# Mutating a nanobody against a putative N-formylglutamate amidohydrolase

The target is a putative N-formylglutamate amidohydrolase from Hyphomicrobiales: MFRESAGGTSMRPETILGSVPAASVHNGNGRAKVVLVCEHASNHIPAQLDNLGLPEFELSRHIAWDPGAFAVAKRLSDLLDAPLVYANVSRLVLDINRQPGHRGSIVEVSELTGIPGNKDLSSLEREARARAIYEPFHDALRSTIERRRKAAPWVISIHSYTPVYKGVPRPWHAGILHNEDRQLSTTMLKMLRENPDLNVGDNEPYAPIDGVYHTIERHTKPFGYQGAMIEIRNDLIADATGEHEWAERFYQILTRMLAVEA

The starting binder is a nanobody, numbered sequentially: QVQLQESGGGSVQAGGSLKLSCAASGRTLSTYVMGWFRQAPGQDREFVATINWKGHTAYADSVKGRFTISRDNAKNTGYLQMNSLKPEDTAVYYCAAFNYGGLLEAKPKHYWGQGTQVTVSS

Here is the predicted structure of the unmutated complex.
């Protein structure tokens, strides 16, 4: 077994993040029954992890976070008056949208980029990251949802994706992901498709079989809550104009959905 | 008992304007979304506009730029200013108020008015 002294300094949960919290809640007293989630909001790598051995330009890329997603989510939170739970640490340190122990939880390669700081991590190092990042995030989300339990809250995550992945273009401008619960996704897809200029994916570019629906499923399925995952192509939210446009688009959709809900 | 009472409907020629009002009684609706829907003969009721308790608005594409929703919480009243009216805007217009049920103890609540006729002649 790799011991803490054999390969360097062991990481402890409280020292991994320093003073940075694993998660934050924006608009925690929001009156809407929608709870917004942005798991890949930040590209921040805690200082003691030395950028995981990556040059800074890699940390701006989609491998480290979902560019534009937090800006959309925060504006949507303000428009709806809905709480938003978001992560303050890059998915490269630990992807909270995967259960601990899943190979995608702490990746050694993302797309085509090796992640040197993640190679040969011991089980103790992986556990330390999970306690420091995964557990506090999901606790914050659980608490935020349960404050609204009597309203049967909707849990909706905001993500972005790269237009080209491993050389393959993605034609969809946005996608809605869902598992067997299609209550929200059916209506969201219909309303997005009212705009003939939008190419909208139903479980595209990703689907739950790709292992990317963990957060929503964890917090909805056991409790009977409804959920959906929004994916926006990140070139469409590369600046404030696109961020505002897409936040407004989903505000209009969600507001209409809430207005017809009885 | 909550009641929503619409007023300001009527007949107007294409290009004209009307302002609808929705006065609420029986409950203060300052923390509710107020909205307008319409139904033309033989068609389903369609969303027109909403305004939430923070003042943020949403509009159907068919009315965006021509209609303006507003509210006056002190008067417990919502408004729909309709400009540049077209014959296809002819419908019964319904006021609605919604409580989403977020941090509240109860399930979402929806209230509807009786409707007011708007007729736009060419």
């Amino acid at each position: 077994m790799f011991r803490e002294s054999a390969g360097g300094t062991s990481m402890r949960p409280e020292t991994i993040l320093g003073s940075v919290p694993a998660a934050s809640v924006h608009n925690g007293n929001g009156r809407a029954k929608v709870v917004l989630v942005c798991e890949h909001a930040s590209n921040h790598i805690p200082a003691q992890l030395d950028n995981l051995g990556l040059p800074e330009f890699e940390l701006s890329r989609h491998i480290a976070w979902d560019p534009g997603a937090f800006a959309v989510a925060k504006r949507l939170s303000d428009l709806l008056d809905a709480p938003l739970v978001y992560a303050n640490v890059s998915r490269l340190v630990l992807d909270i949208n995967r259960q601990p122990g899943h190979r995608g939880s702490i990746v050694e390669v993302s797309e085509l980029t090796g992640i040197p700081g993640n190679k040969d991590l011991s089980s103790l190092e992986r556990e330390a990251r999970a306690r420091a990042i995964y557990e506090p995030f999901h606790d914050a989300l659980r608490s935020t949802i349960e404050r609204r339990r009597k309203a049967a809250p909707w849990v909706i995550s905001i993500h972005s994706y790269t237009p080209v992945y491993k050389g393959v273009p993605r034609p969809w401008h946005a996608g809605i992901l869902h598992n067997e619960d299609r209550q929200l996704s059916t209506t969201m897809l219909k309303m997005l498709r009212e705009n003939p200029d939008l190419n909208v994916g139903d479980n595209e570019p990703y689907a739950p079989i790709d292992g990317v629906y963990h957060t929503i499923e964890r917090h909805t399925k056991p409790f009977g809550y409804q959920g959906a995952m929004i994916e926006i192509r990140n070139d469409l939210i590369a600046d404030a104009t696109g961020e505002h446009e897409w936040a407004e688009r989903f505000y209009q959709i969600l507001t209409r959905m809430l207005a017809v809900e009885a | 008992q909550v009641q929503l009472q619409e007023s300001g409907g009527g007949s107007v020629q294409a290009g004209g304007s009307l302002k609808l009002s929705c006065a609420a009684s029986g409950r203060t609706l300052s923390t509710y979304v107020m909205g307008w829907f319409r139904q033309a003969p033989g068609q389903d009721r369609e969303f027109v506009a909403t305004i939430n308790w923070k003042g943020h608005t949403a509009y159907a594409d068919s009315v965006k730029g021509r209609f303006t929703i507003s509210r006056d919480n002190a008067k417990n009243t919502g408004y729909l200013q309709m400009n540049s009216l077209k014959p296809e805007d002819t419908a019964v217009y319904y006021c609605a108020a919604f409580n989403y049920g977020g941090l509240l103890e109860a399930k979402p609540k929806h209230y509807w008015g009786q409707g007011t006729q708007v007729t736009v002649s060419s």

Every structure and outcome here is a computational prediction, not a laboratory measurement.

## Round 1

The binder's Thr57 goes to Trp in CDR2, and Tyr100 to Phe in CDR3. Thr57's backbone hydrogen-bonds to target Gln252, while Tyr100 rests on target Leu258.

The modelled interface improves, making this the incumbent. The binder shifts, and Trp57's backbone bonds to target Arg75. Phe100 nestles among target Ala32, Leu80, Tyr251, Thr255 and Leu258, pairing backbones with Lys33. Losing the hydroxyl plausibly suits this largely nonpolar pocket, though either mutation could contribute.

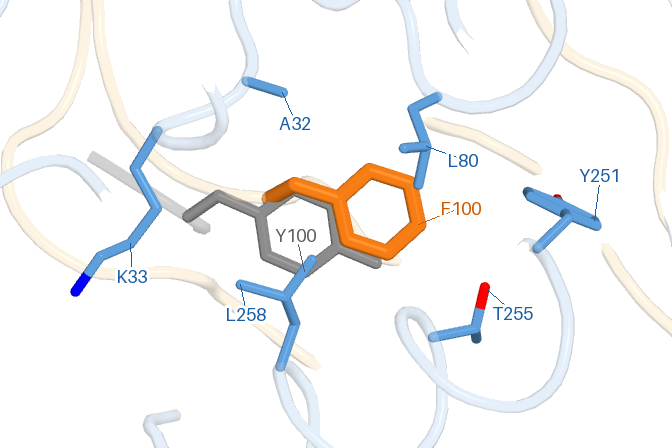
Tyr100 to Phe, old side chain gray and new orange, with target Ala32, Lys33, Leu80, Tyr251, Thr255 and Leu258 in blue. Here and below, any dashes link polar atoms that lie close in one sampled model; a bond that most other predictions lack is treated as absent in the text.

## Round 2

Tyr59 becomes Ile in CDR2, and Glu105 becomes Asp in CDR3. Tyr59 only grazes target Glu248 and Gln252, as Glu105 does Ala151.

The pair is expected to hurt badly. Ile59's backbone bonds to Gln252, and Asp105 brushes target Arg147 and Lys150. Elsewhere, binder Lys64 loses its salt bridge to Glu248 and Phe100 leaves Tyr251, suggesting indirect damage.

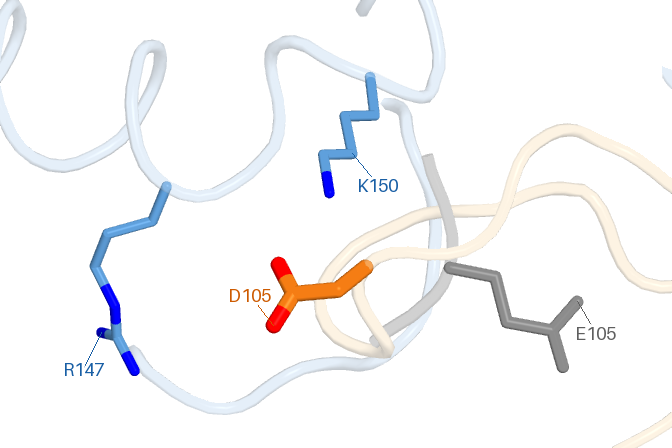
Glu105 to Asp, with target Arg147 and Lys150.

## Round 3

Next come Val33 to Asp in CDR1 and Phe100 to His. Val33 lightly touches target Tyr251, while Phe100 fills the pocket.

The modelled interface deteriorates sharply. The binder moves, Asp33 finds no steady partner, and His100 touches just Lys33 and Leu258. Added polarity beside a nonpolar patch is a likely cause.

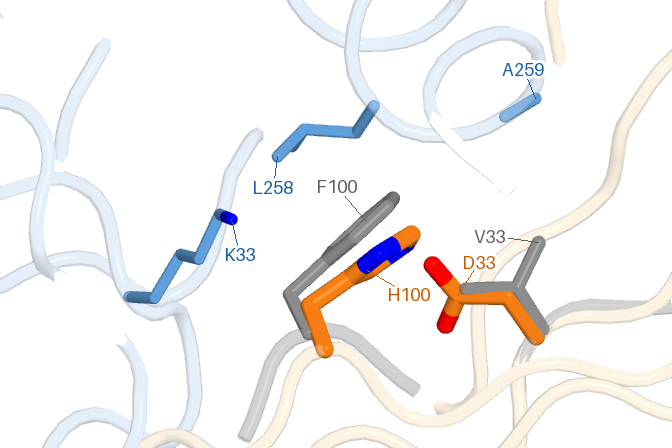
Phe100 to His and Val33 to Asp, with target Lys33, Leu258 and Ala259.

## Round 4

Leu104, a CDR3 residue lying against target Arg31, changes to Asp.

This is expected to hurt. Asp104 forms a salt bridge with Arg31, but binder Thr31 loses its hydrogen bond to that arginine. An exposed charge pair may not repay the lost bond and nonpolar contact.

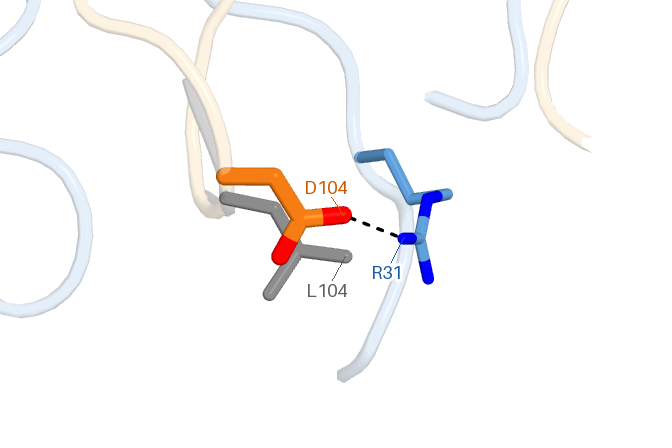
Leu104 to Asp, with target Arg31.

## Round 5

Phe100, seated between the target's Ala32 loop and Tyr251 helix, goes to Trp.

The modelled interface deteriorates greatly. Trp100 keeps much of the pocket and bonds to Leu80's backbone, but gives up Tyr251 and the backbone pairing with Lys33. The larger ring probably fits too awkwardly to preserve them.

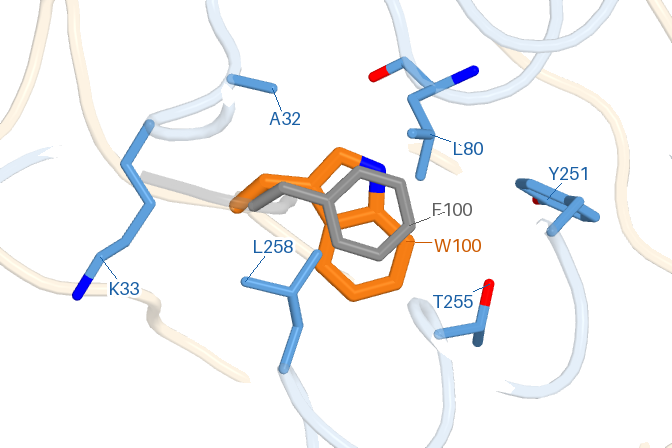
Phe100 to Trp, with target Ala32, Lys33, Leu80, Tyr251, Thr255 and Leu258.

## Round 6

This round combines Thr50 to Ala, Ala58 to Arg, Phe100 to Ser and Gly101 to Ala. In CDR2, Thr50 hydrogen-bonds to target Tyr251, and Ala58 sits against Glu248 and Tyr251. Beside the pocket-filling Phe100, Gly101 pairs backbones with target Ala32 and Lys33.

The set is expected to hurt severely, and no reliable binding arrangement emerges. Stripping away the ring and Thr50's hydroxyl could explain it, but no single mutation can be blamed.

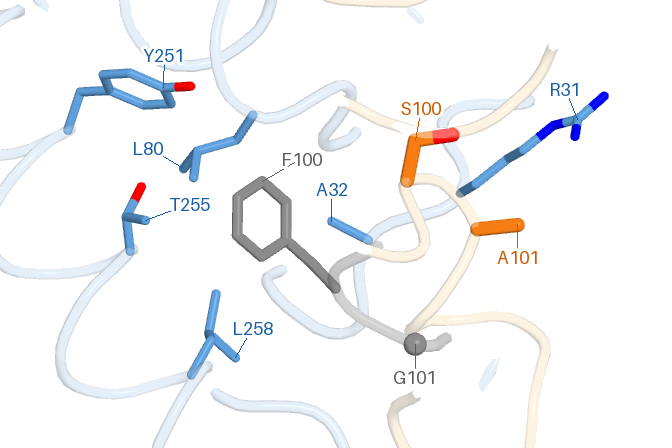
Phe100 to Ser and Gly101 to Ala, overlaid on the incumbent's pose, with target Arg31, Ala32, Leu80, Tyr251, Thr255 and Leu258.

## Round 7

His56 becomes Tyr, and Gly101 becomes Ser. His56, in CDR2, leans on target Asp78, while Gly101 holds the backbone of the Ala32 loop.

The modelled interface deteriorates steeply. The binder shifts, placing Tyr56 against target Leu79 and Tyr251, and Ser101 loses glycine's backbone bonds. That tight spot may have no room for a side chain, although Tyr56 could share the blame.

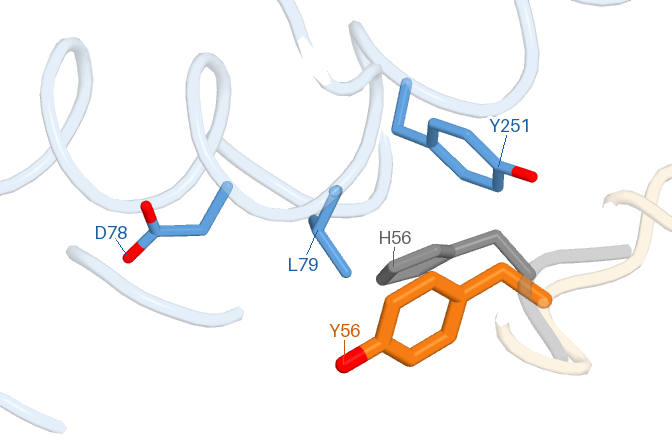
His56 to Tyr, with target Asp78, Leu79 and Tyr251.

## Round 8

His56, next to target Asp78, now goes to Phe alone.

The mutation is expected to help, and the variant becomes the incumbent. Phe56 keeps Asp78 and adds Leu79. A nonpolar ring probably covers this leucine at the helix's end better than histidine does.

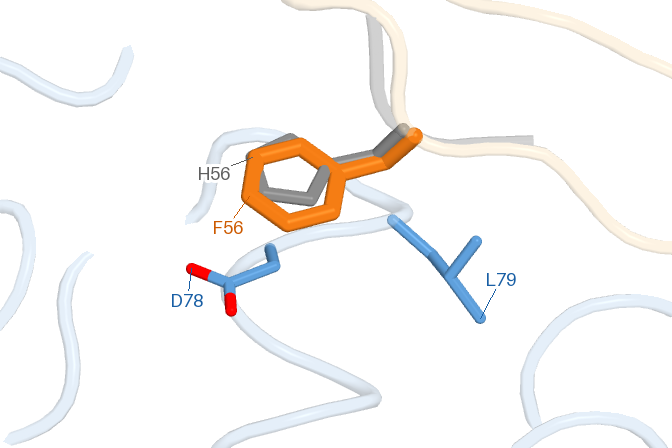
His56 to Phe, with target Asp78 and Leu79.

## Round 9

Thr50 goes to Gly, Gly101 to Leu, and both Leu103 and Leu104 to Phe. Thr50 bonds to target Tyr251, Gly101 to Ala32 and Lys33, and Leu104 touches Arg31. Leu103 lies among target Asn29, Arg31, Arg147 and Arg148, pairing backbones with Arg31.

The modelled interface deteriorates drastically, leaving no trustworthy placement. The added bulk may crowd CDR3 off the target loop just as Thr50's bond disappears.

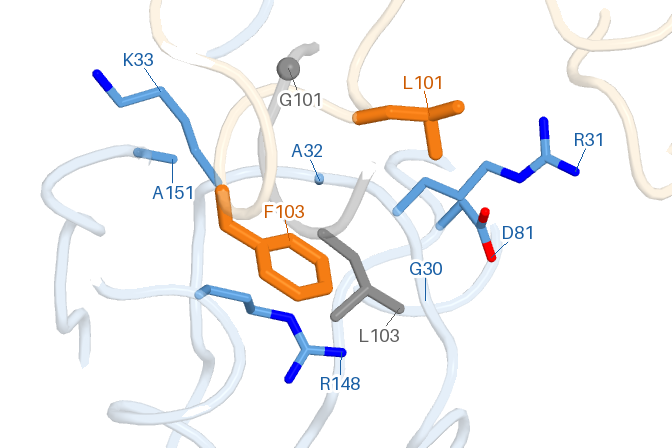
Leu103 to Phe and Gly101 to Leu, overlaid on the incumbent's pose, with the target's Gly30–Lys33 loop, Asp81, Arg148 and Ala151.

## Round 10

The mutations are Lys54 to Arg, Trp57 to Thr, Leu104 to Val and His110 to Trp. Lys54, in CDR2, hydrogen-bonds to target Asn27 and forms a salt bridge with Asp81. Trp57's backbone bonds to Arg75, Leu104 touches Arg31, and CDR3's His110 meets Ala259.

Together they are expected to help, giving a new incumbent. Arg54 keeps only the Asn27 bond, while binder Trp53 gains one to Asp81. Thr57 and Val104 make just glancing contact. Trp110 spreads over target Thr255, Ala259 and Ala262, whose small side chains leave space for a broad ring. That may drive the gain, but it is not tested alone.

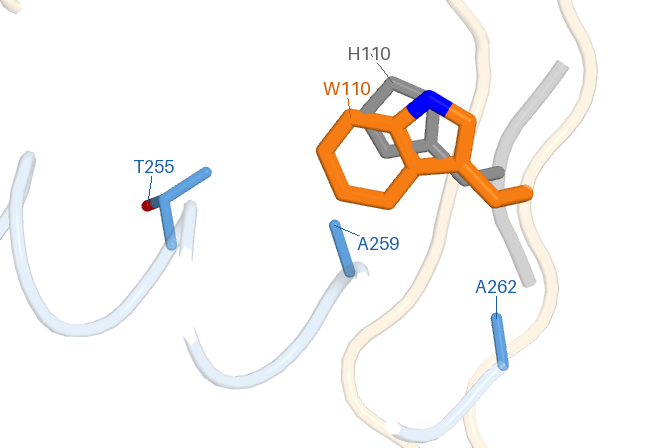
His110 to Trp, with target Thr255, Ala259 and Ala262.

## Round 11

Arg54 changes to Asn, and Gly102 to Ala. Arg54 bonds to target Asn27, while CDR3's Gly102 skims the Arg31–Lys33 stretch, Arg148 and Ala151.

These are expected to hurt heavily, and the binder has no dependable placement. Asparagine may fall short of Asn27, or the extra methyl may disturb CDR3's turn.

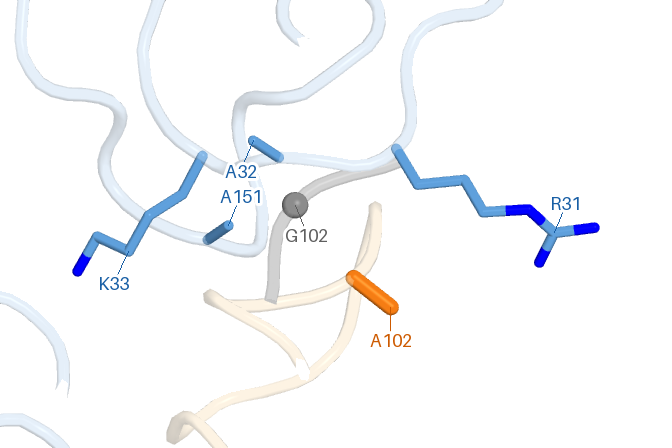
Gly102 to Ala, overlaid on the incumbent's pose, with target Arg31, Ala32, Lys33 and Ala151.

## Round 12

Here Thr50 and Phe56 each go to Ser, Thr57 to Glu and Phe100 to Met. Thr50 bonds to target Tyr251, Phe56 covers Asp78 and Leu79, and Phe100 occupies the pocket. Thr57 brushes Arg75, Leu79 and Glu248.

The modelled interface deteriorates markedly, with no convincing complex. Losing both aromatic rings is a plausible cause, and Glu57 might also repel Glu248.

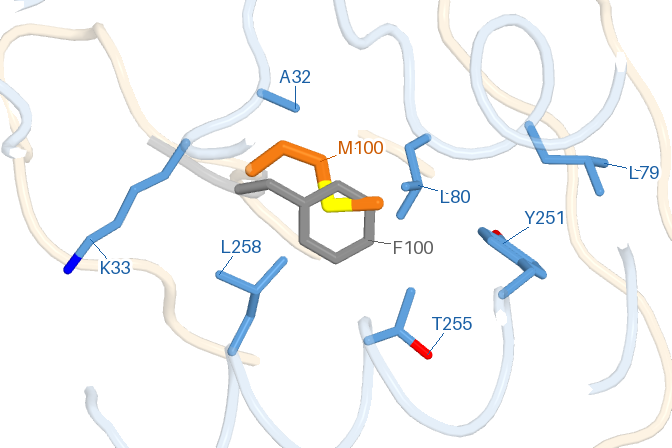
Phe100 to Met, with target Ala32, Lys33, Leu79, Leu80, Tyr251, Thr255 and Leu258.

## Round 13

Thr50 becomes Leu, Arg54 becomes Gln, Phe56 becomes Ile and Lys107 becomes Phe. The CDR2 trio contacts target Tyr251, Asn27 and the Asp78–Leu79 pair, respectively. Lys107, in CDR3, grazes Glu261.

The combination is expected to hurt greatly, and the binder's position becomes uncertain. Leucine cannot make Thr50's side-chain hydrogen bond, and the other CDR2 changes may compound that loss.

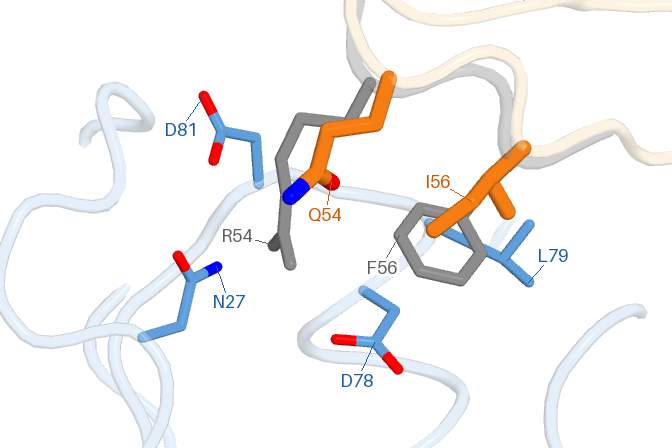
Arg54 to Gln and Phe56 to Ile, overlaid on the incumbent's pose, with target Asn27, Asp78, Leu79 and Asp81.

## Round 14

Gly102 goes to Leu, and Leu103 to Gln. Gly102 skims the target's Arg31 loop, while Leu103 lodges between that loop and Arg147 and Arg148.

The modelled interface deteriorates substantially. Leu102 takes over the backbone pairing with Arg31, Gln103 touches only loosely, and binder Gly101 loses its bond to Lys33. CDR3 seems to slip out of register.

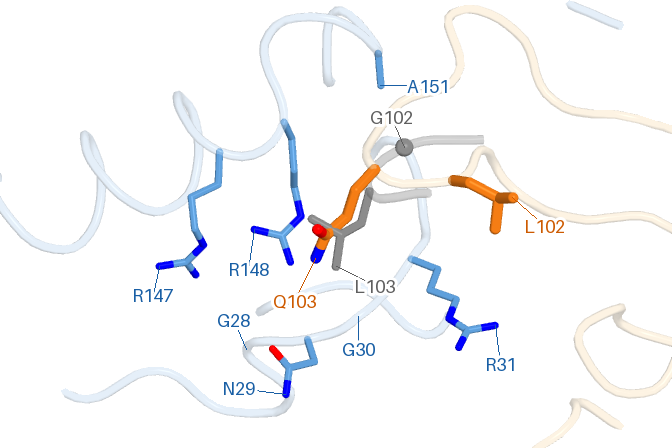
Leu103 to Gln and Gly102 to Leu, with the target's Gly28–Arg31 loop, Arg147, Arg148 and Ala151.

## What this target wants

The best design comes from round 10, and its modelled interface improves greatly on the start: QVQLQESGGGSVQAGGSLKLSCAASGRTLSTYVMGWFRQAPGQDREFVATINWRGFTAYADSVKGRFTISRDNAKNTGYLQMNSLKPEDTAVYYCAAFNFGGLVEAKPKWYWGQGTQVTVSS

It carries Lys54 to Arg, His56 to Phe, Tyr100 to Phe, Leu104 to Val and His110 to Trp.

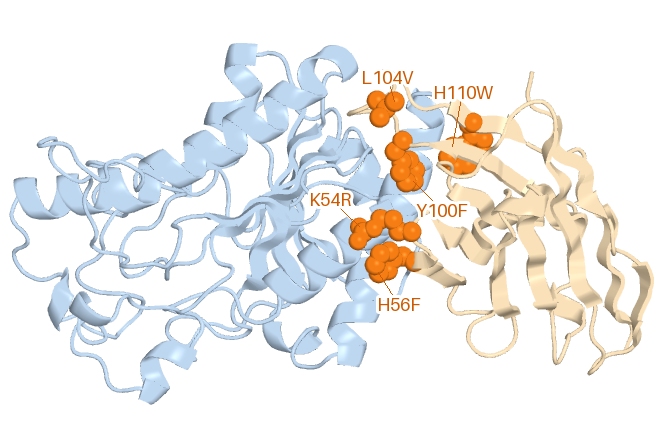
The final complex, target pale blue and binder pale orange, with side chains that differ from the start as orange spheres.

The predictions favor Phe at binder position 100, in the pocket around target Leu80, Tyr251 and Leu258, and Phe at 56, over Leu79. Single mutations support both choices.

Evidence for the rest comes from combined changes. The models favor Trp110 over the target's Ala259 patch, Thr50 bonding to Tyr251, and a long basic residue at 54 reaching Asn27. Along the target's Arg31–Lys33 loop, they prefer glycines at 101 and 102, followed by Leu103.

They disfavor a larger or more polar residue at 100, side chains on those glycines, and Asp at 104, even though it makes a salt bridge.